Mutating a helical minibinder against glyceraldehyde-3-phosphate dehydrogenase

The starting design was a 94-residue minibinder that laid two helices across a portion of bacterial glyceraldehyde-3-phosphate dehydrogenase. All structures and binding effects described here were computed, not measured.

Target sequence: MTIKVGINGFGRIGRIVFRAAQKRSDIEIVAINDLLDAEYMAYMLKYDSTHGRFDGTVEVKDGHLIVNGKKIRVTAERDPANLKWDEVGVDVVAEATGIFLTDETARKHITAGAKKVVLTGPSKDNTPNVC

Starting binder sequence: SWAELEAEYKRRVAEWERPADIAYSFVGEFNRYMREARAELRRLREAGDYREFRRLRREVRQAKAAYRVEHAELMVPLKRADDRMLEPLFKLIQ

Backbone model:
């Protein structure tokens, strides 16, 4: 029914992905990875001065984000291969760091259990098939 | 090829970054202005300099009003760029 998305990178692009996903019923963000902890992620999501206040509830509990009552796994892994996307049932990874843009590095998300990886950005083509 | 996908990605991110950098810099500069203005308002109140306190407060109110207008204007191209940034993800999900 819904597509489970993991976000790698919670900077400006990753937060835009998150906010847009909240407006859709066919997408569920189940995991976020960034080197920042969950408290900082919650703060940055809630108080985005440029895009405005987040329309919803954001809490942190036991190292997880709770957004509108839904638990989201938070990790701080430098190596995408360690993300264990399959443990939370991620179908698609939104790669939003700008760092892992090679075939080899993007495939690490597949190794970690994702089915597909999307480089978040404008494109005439569909996202790259990495698998 | 991945090289072609990487180049297109970088080009499109750069297109997004222009309106984003403009908006984020504008907001950041205004937030810095507000921090400094609030500190000065506090100093003037504590010093009893009420004439300058009221003058600065009026200036801050005018700056806030101008800020709201320009922020709204900057968000138009940024929101368009945001939508373009997200297009590949939403195409995949369809």
């Amino acid at each position: 029914m819904t597509i489970k998305v993991g976000i790698n990178g919670f900077g400006r692009i990753g937060r835009i992905v998150f906010r847009a996903a909240q407006k859709r019923s066919d997408i569920e963000i189940v995991a976020i990875n960034d080197l920042l902890d969950a408290e900082y992620m919650a703060y940055m999501l809630k108080y985005d001065s440029t895009h405005g206040r987040f329309d919803g509830t954001v809490e942190v509990k036991d190292g997880h984000l709770i957004v509108n009552g839904k638990k989201i796994r938070v990790t701080a892994e430098r190596d995408p291969a360690n993300l264990k996307w399959d443990e939370v049932g991620v179908d698609v990874v939104a790669e939003a760091t700008g760092i892992f843009l090679t075939d080899e590095t993007a495939r690490k998300h597949i190794t970690a259990g994702a089915k597909k990886v999307v480089l978040t950005g404008p494109s005439k083509d569909n996202t790259p098939n990495v698998c | 090829s991945w090289a072609e996908l990487e180049a297109e990605y970088k080009r499109r991110v750069a297109e997004w970054e222009r309106p984003a950098d403009i908006a984020y810099s504008f907001v950041g500069e205004f937030n810095r202005y507000m921090r400094e203005a609030r500190a000065e308002l506090r100093r003037l109140r504590e010093a009893g300099d009420y004439r300058e306190f009221r003058r600065l407060r009026r200036e801050v109110r005018q700056a806030k009003a101008a800020y709201r207008v320009e922020h709204a204007e900057l968000m138009v191209p940024l929101k368009r760029a945001d939508d373009r940034m997200l297009e590949p993800l939403f195409k995949l999900i369809q």

The binder's first helix ran from W2, near target L101 and V130, past W16, on target R12, I13 and I16, to Y24 and V27 on the target's S49–H51 loop. The second helix came back across that loop, with H71 hydrogen-bonded to the backbone of target T50 and D82 to target H51. Its hydrophobic end, including L86, F90 and I93, covered target I16, V17, A20 and I27. Each variant was made from the best design so far, called the parent, and mutations always refer to the binder.

The E87L variant seemed, by prediction, to bind less strongly than the parent. Binder E87 had only grazed target S123, yet the mutant could not be placed reliably on the target. So slight a contact did not explain the loss.

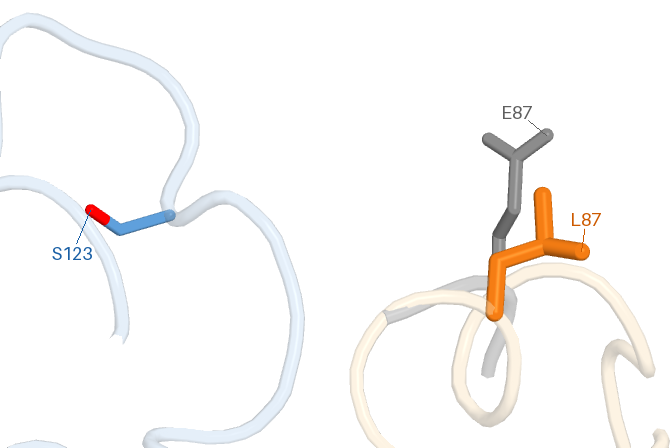
E87L is shown near target S123, with the old side chain gray, the new one orange and the target residue blue. Dashes in these pictures mark polar contacts in a single prediction; the text goes by what most predictions agree on, which may be fewer bonds.

With N31F, the binder's predicted hold loosened. Binder N31 had brushed target S49, and the variant had no dependable pose. A bulky, nonpolar ring may have been a poor neighbour for that small polar residue.

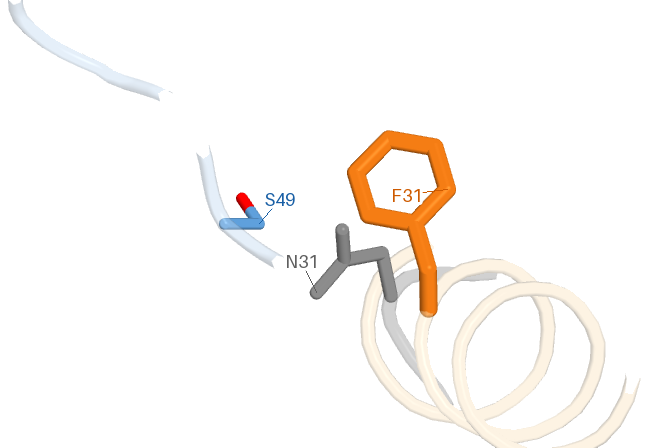
N31F is shown by target S49, with the variant laid onto the parent's pose.

The F90E variant showed reduced predicted binding. Binder F90 had rested on target A20, R24 and I27, whereas the glutamate version found no clear placement. Although an acid might pair with the arginine, this largely hydrophobic patch probably suited a broad ring better than a charge.

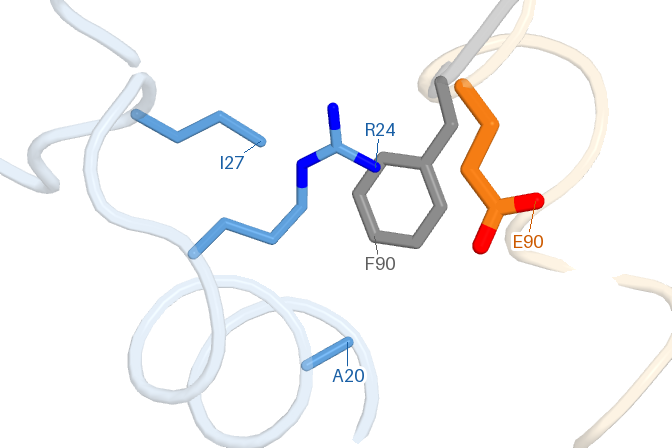
F90E is shown with target A20, R24 and I27.

For A20E+L86V, predicted affinity was lower than the parent's. Binder A20 had just reached target R12, and binder L86 had lain against target I16 and V17. No reliable pose emerged. Valine may have been too short for that surface, but its effect could not be separated from the glutamate's.

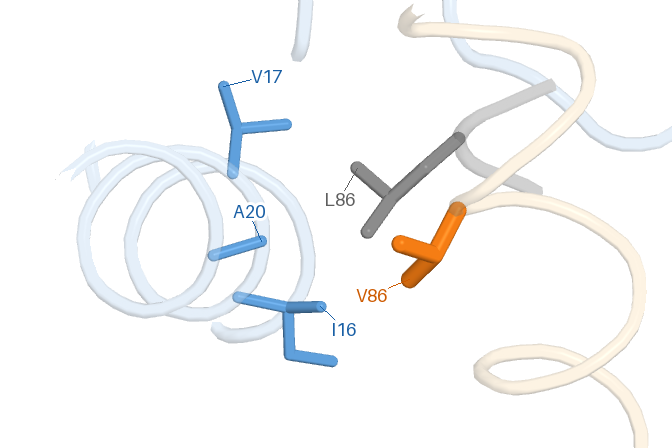
L86V is shown with target I16, V17 and A20.

The H71G+L78H variant appeared to bind more weakly than the parent in the computation. Binder H71 had hydrogen-bonded to the backbone of target T50, and L78 had leaned on target H51; the new arrangement was uncertain. Glycine removes the bonding side chain and tends to destabilize helices, while histidine is more polar than leucine, so either mutation could have hurt.

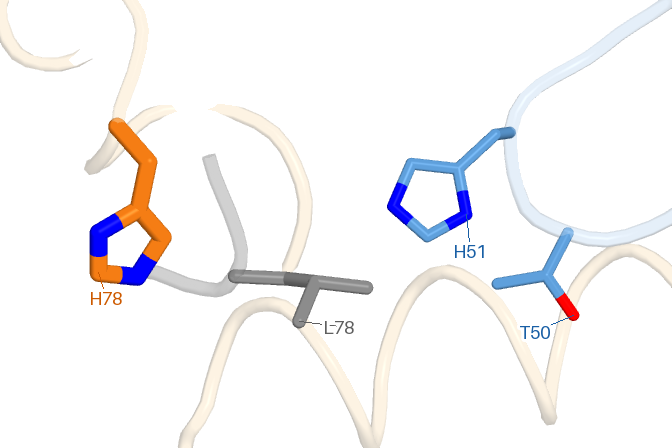
L78H is shown by target T50 and H51, with the variant laid onto the parent's pose.

With V13H, the predicted hold tightened greatly, and this variant became the parent. Binder V13 had only skimmed target T120 and P122, whereas histidine settled against P122, plausibly because a flat aromatic ring fits well against proline.

The whole pose also shifted. Binder Y9 gained a hydrogen bond to the backbone of target T120, L89 met that same threonine, and F90 reached target V17. Meanwhile binder W2 left target T102 and D103, and Y9 left target L119. The benefit may therefore have come as much from reseating the helices as from the histidine's own contact.

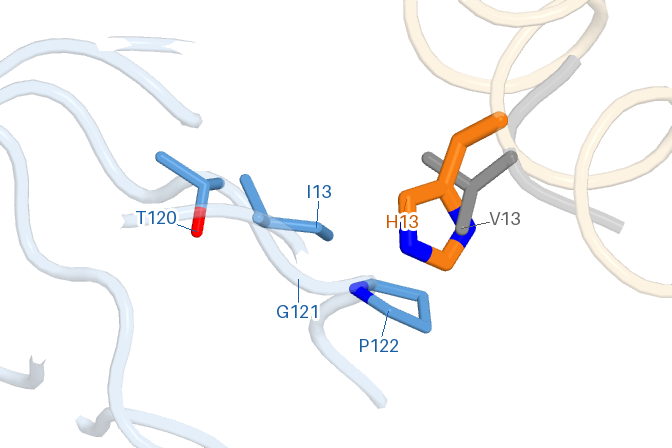
V13H is shown with target I13, T120, G121 and P122, with the old binder laid onto the new pose.

The A23T variant showed sharply reduced predicted binding. Alanine and threonine both made only glancing contact with target T50, so the contacts offered no explanation. One possibility is that threonine, which branches close to the backbone, sat less comfortably in the helix.

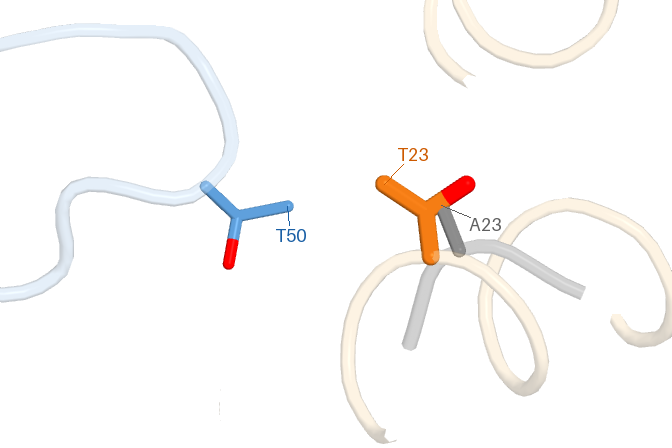
A23T is shown beside target T50.

For Y9F+L92Y, computed affinity fell far below the parent's. Lacking the hydroxyl, binder F9 lost the hydrogen bond to target T120, though it touched target T120, G121, P122 and N129. Binder L92 had made a backbone hydrogen bond to target K116 and contacted target V118 and V130; tyrosine merely rested on K116. Binder I93 also lost its backbone bond to that lysine. New packing apparently failed to make up for these losses, though neither mutation was tested alone.

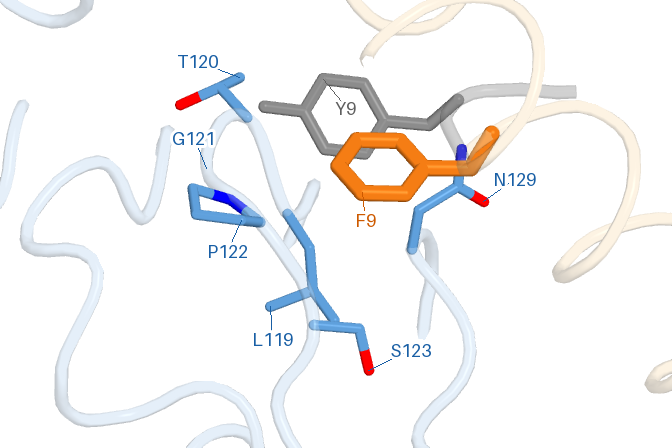
Y9F is shown with target L119 through S123 and N129, with the old binder laid onto the new pose.

The L86F variant was predicted to bind far less strongly than the parent. Binder L86 had sat against target V17, and phenylalanine gave no trustworthy pose. Taken with the earlier variant containing L86V, this suggested a space sized for leucine.

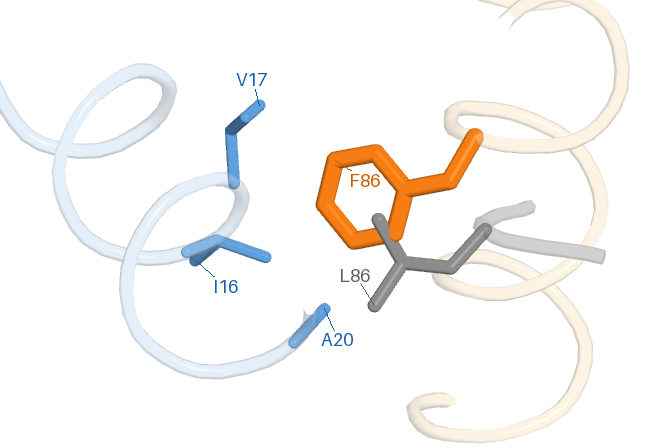
L86F is shown with target I16, V17 and A20.

With E6I+I93W, the modelled hold loosened markedly. Binder I6 stayed against target N129 but lacked glutamate's hydrogen bond to the backbone of target V130. Binder W93 kept target V92 and V118 and added V5, V17, I27 and A94, but the backbone bond to target K116 disappeared, and binder F90 lost target V17. Wider hydrophobic coverage was not enough, perhaps because both positions gave up a polar anchor.

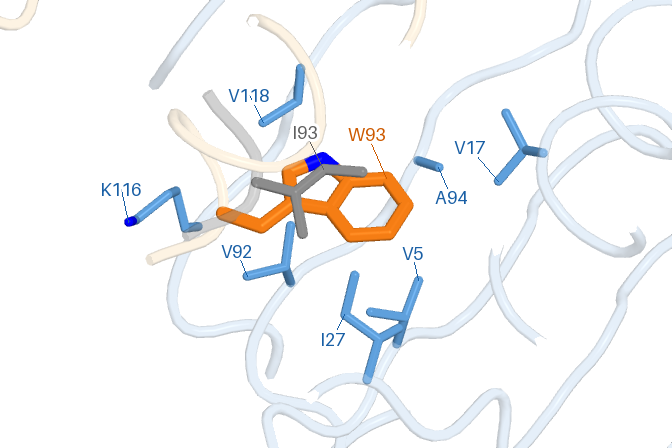
I93W is shown among target V5, V17, I27, V92, A94, K116 and V118.

The A23Q+Y24K variant showed much weaker predicted binding. Binder A23 had scarcely met target T50, while Y24 had spread across target R12, T50 and H51. The mutant had no settled position. Lysine beside the arginine may have been repelled, but position 23 had already proved sensitive by itself.

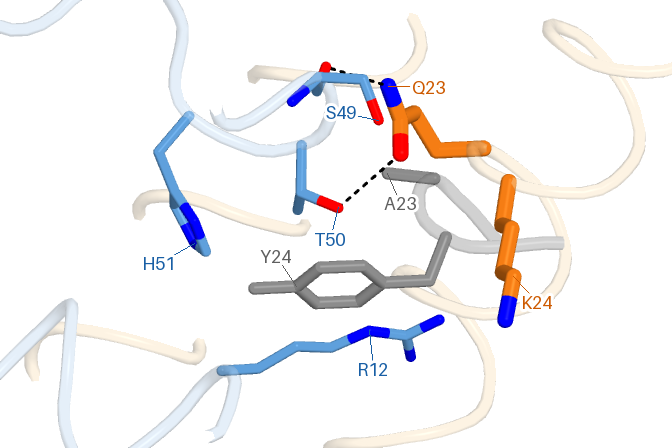
Y24K and A23Q are shown with target R12, S49, T50 and H51.

For W2R+D82E, predicted affinity was higher than the parent's, and both mutations were carried forward. Binder W2 had by now only brushed target K116 and V130, and arginine made no lasting contact. Binder E82 kept aspartate's contact with target I16 and hydrogen bond to target H51, and also lay against that histidine, which binder Y24 released. Glutamate's extra methylene may have improved the fit, although the pairing left the credit unassigned.

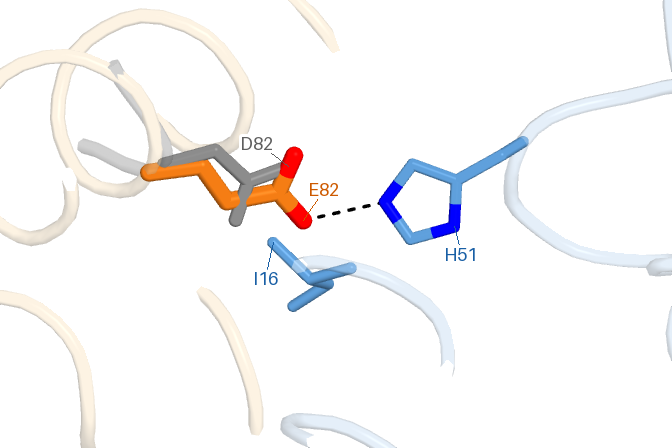
D82E is shown with target I16 and H51.

The L78E variant seemed to bind far more weakly than the parent in the prediction. Binder L78 had lightly touched target T50 and H51, and no convincing pose remained after mutation. Those faint contacts explained little, but an acid one helical turn from binder E82 may have disturbed its pairing with target H51.

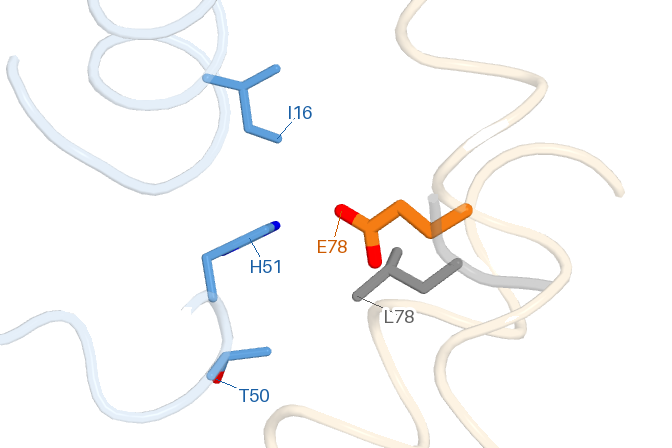
L78E is shown by target I16, T50 and H51, with the variant laid onto the parent's pose.

With A23T+N31Q, the predicted hold slackened greatly. In this parent, binder A23 had no consistent target contact, while N31 hydrogen-bonded to target S49. The variant could not be positioned with confidence. Glutamine may have been too long for that bond, but A23T alone had been very costly in an earlier parent and might have accounted for the loss.

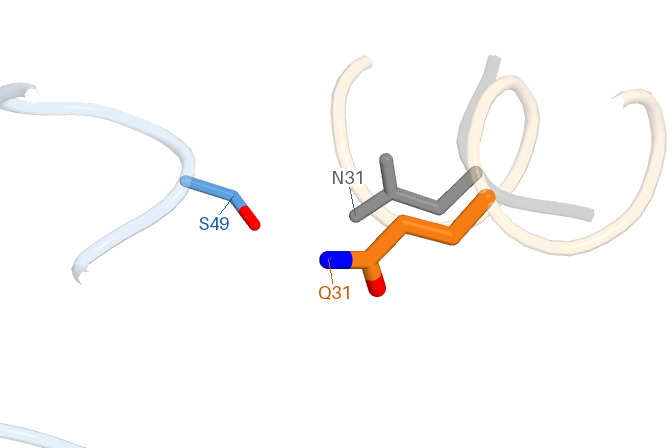
N31Q is shown by target S49, with the variant laid onto the parent's pose.

The W16Y+D49R variant showed essentially unchanged predicted binding, so the parent was retained. Binder W16 had covered target R12, I13 and I16, whereas tyrosine kept only I13. Binder position 49, in a loop, made no steady contact with either charge. A smaller aromatic ring at 16 appeared tolerable, at least in this pairing.

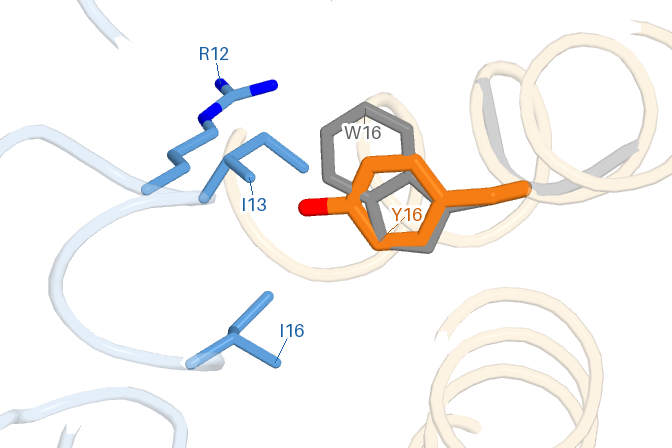
W16Y is shown with target R12, I13 and I16.

For P88V, computed affinity was higher than the parent's, and the mutation was kept. Neither residue engaged the target steadily, but binder F90 gained target A21 while W16 lost target I16. Proline disrupts a helix's backbone hydrogen bonding, so replacing it may have helped the second helix present its hydrophobic end.

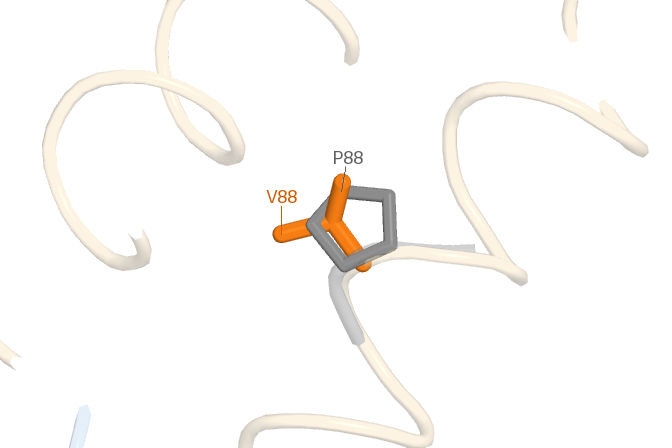
P88V is shown with no target residue close enough to be drawn.

The best design overall carried W2R+V13H+D82E+P88V. It had a confidently modelled interface and was predicted to bind far better than the starting design.

Final binder sequence: SRAELEAEYKRRHAEWERPADIAYSFVGEFNRYMREARAELRRLREAGDYREFRRLRREVRQAKAAYRVEHAELMVPLKRAEDRMLEVLFKLIQ

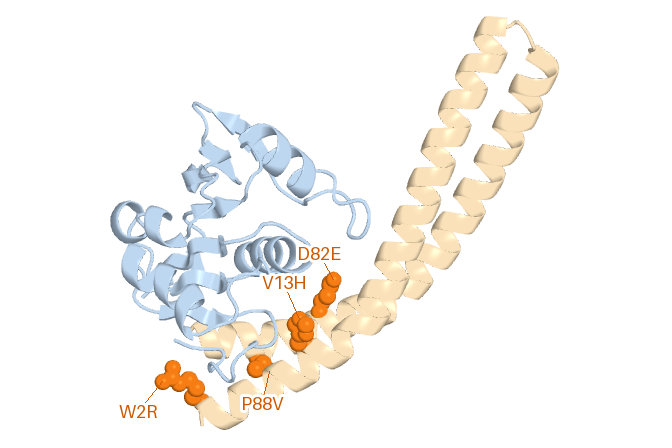
The final complex is shown with the target pale blue, the binder pale orange and side chains that differ from the start as orange spheres.

The predictions favored a binder with histidine at 13 against target P122 and an aromatic residue at 16 over target I13. They also favored a hydrophobic end to the second helix, with valine over proline at 88, leucine at 86 on target I16 and V17, and phenylalanine at 90 around target A20 and I27. At the target's S49–H51 loop, the preferred design used binder Y24, V27 and M75 for packing and N31, H71 and E82 for hydrogen bonds. It kept further bonds from binder E6 and Y9 to the target backbone, and from the backbones of binder L92 and I93 to target K116. Several of these preferences rested only on paired mutations or on the modelled contacts.

The predictions disfavored acids at binder positions 78 and 90, phenylalanine at 31 and 86, leucine at 87, and the tested replacements for alanine at 23. Variants with large aromatics at 92 or 93 also fared poorly, suggesting that extra hydrophobic contact with this target was not worth the loss of well-placed hydrogen bonds.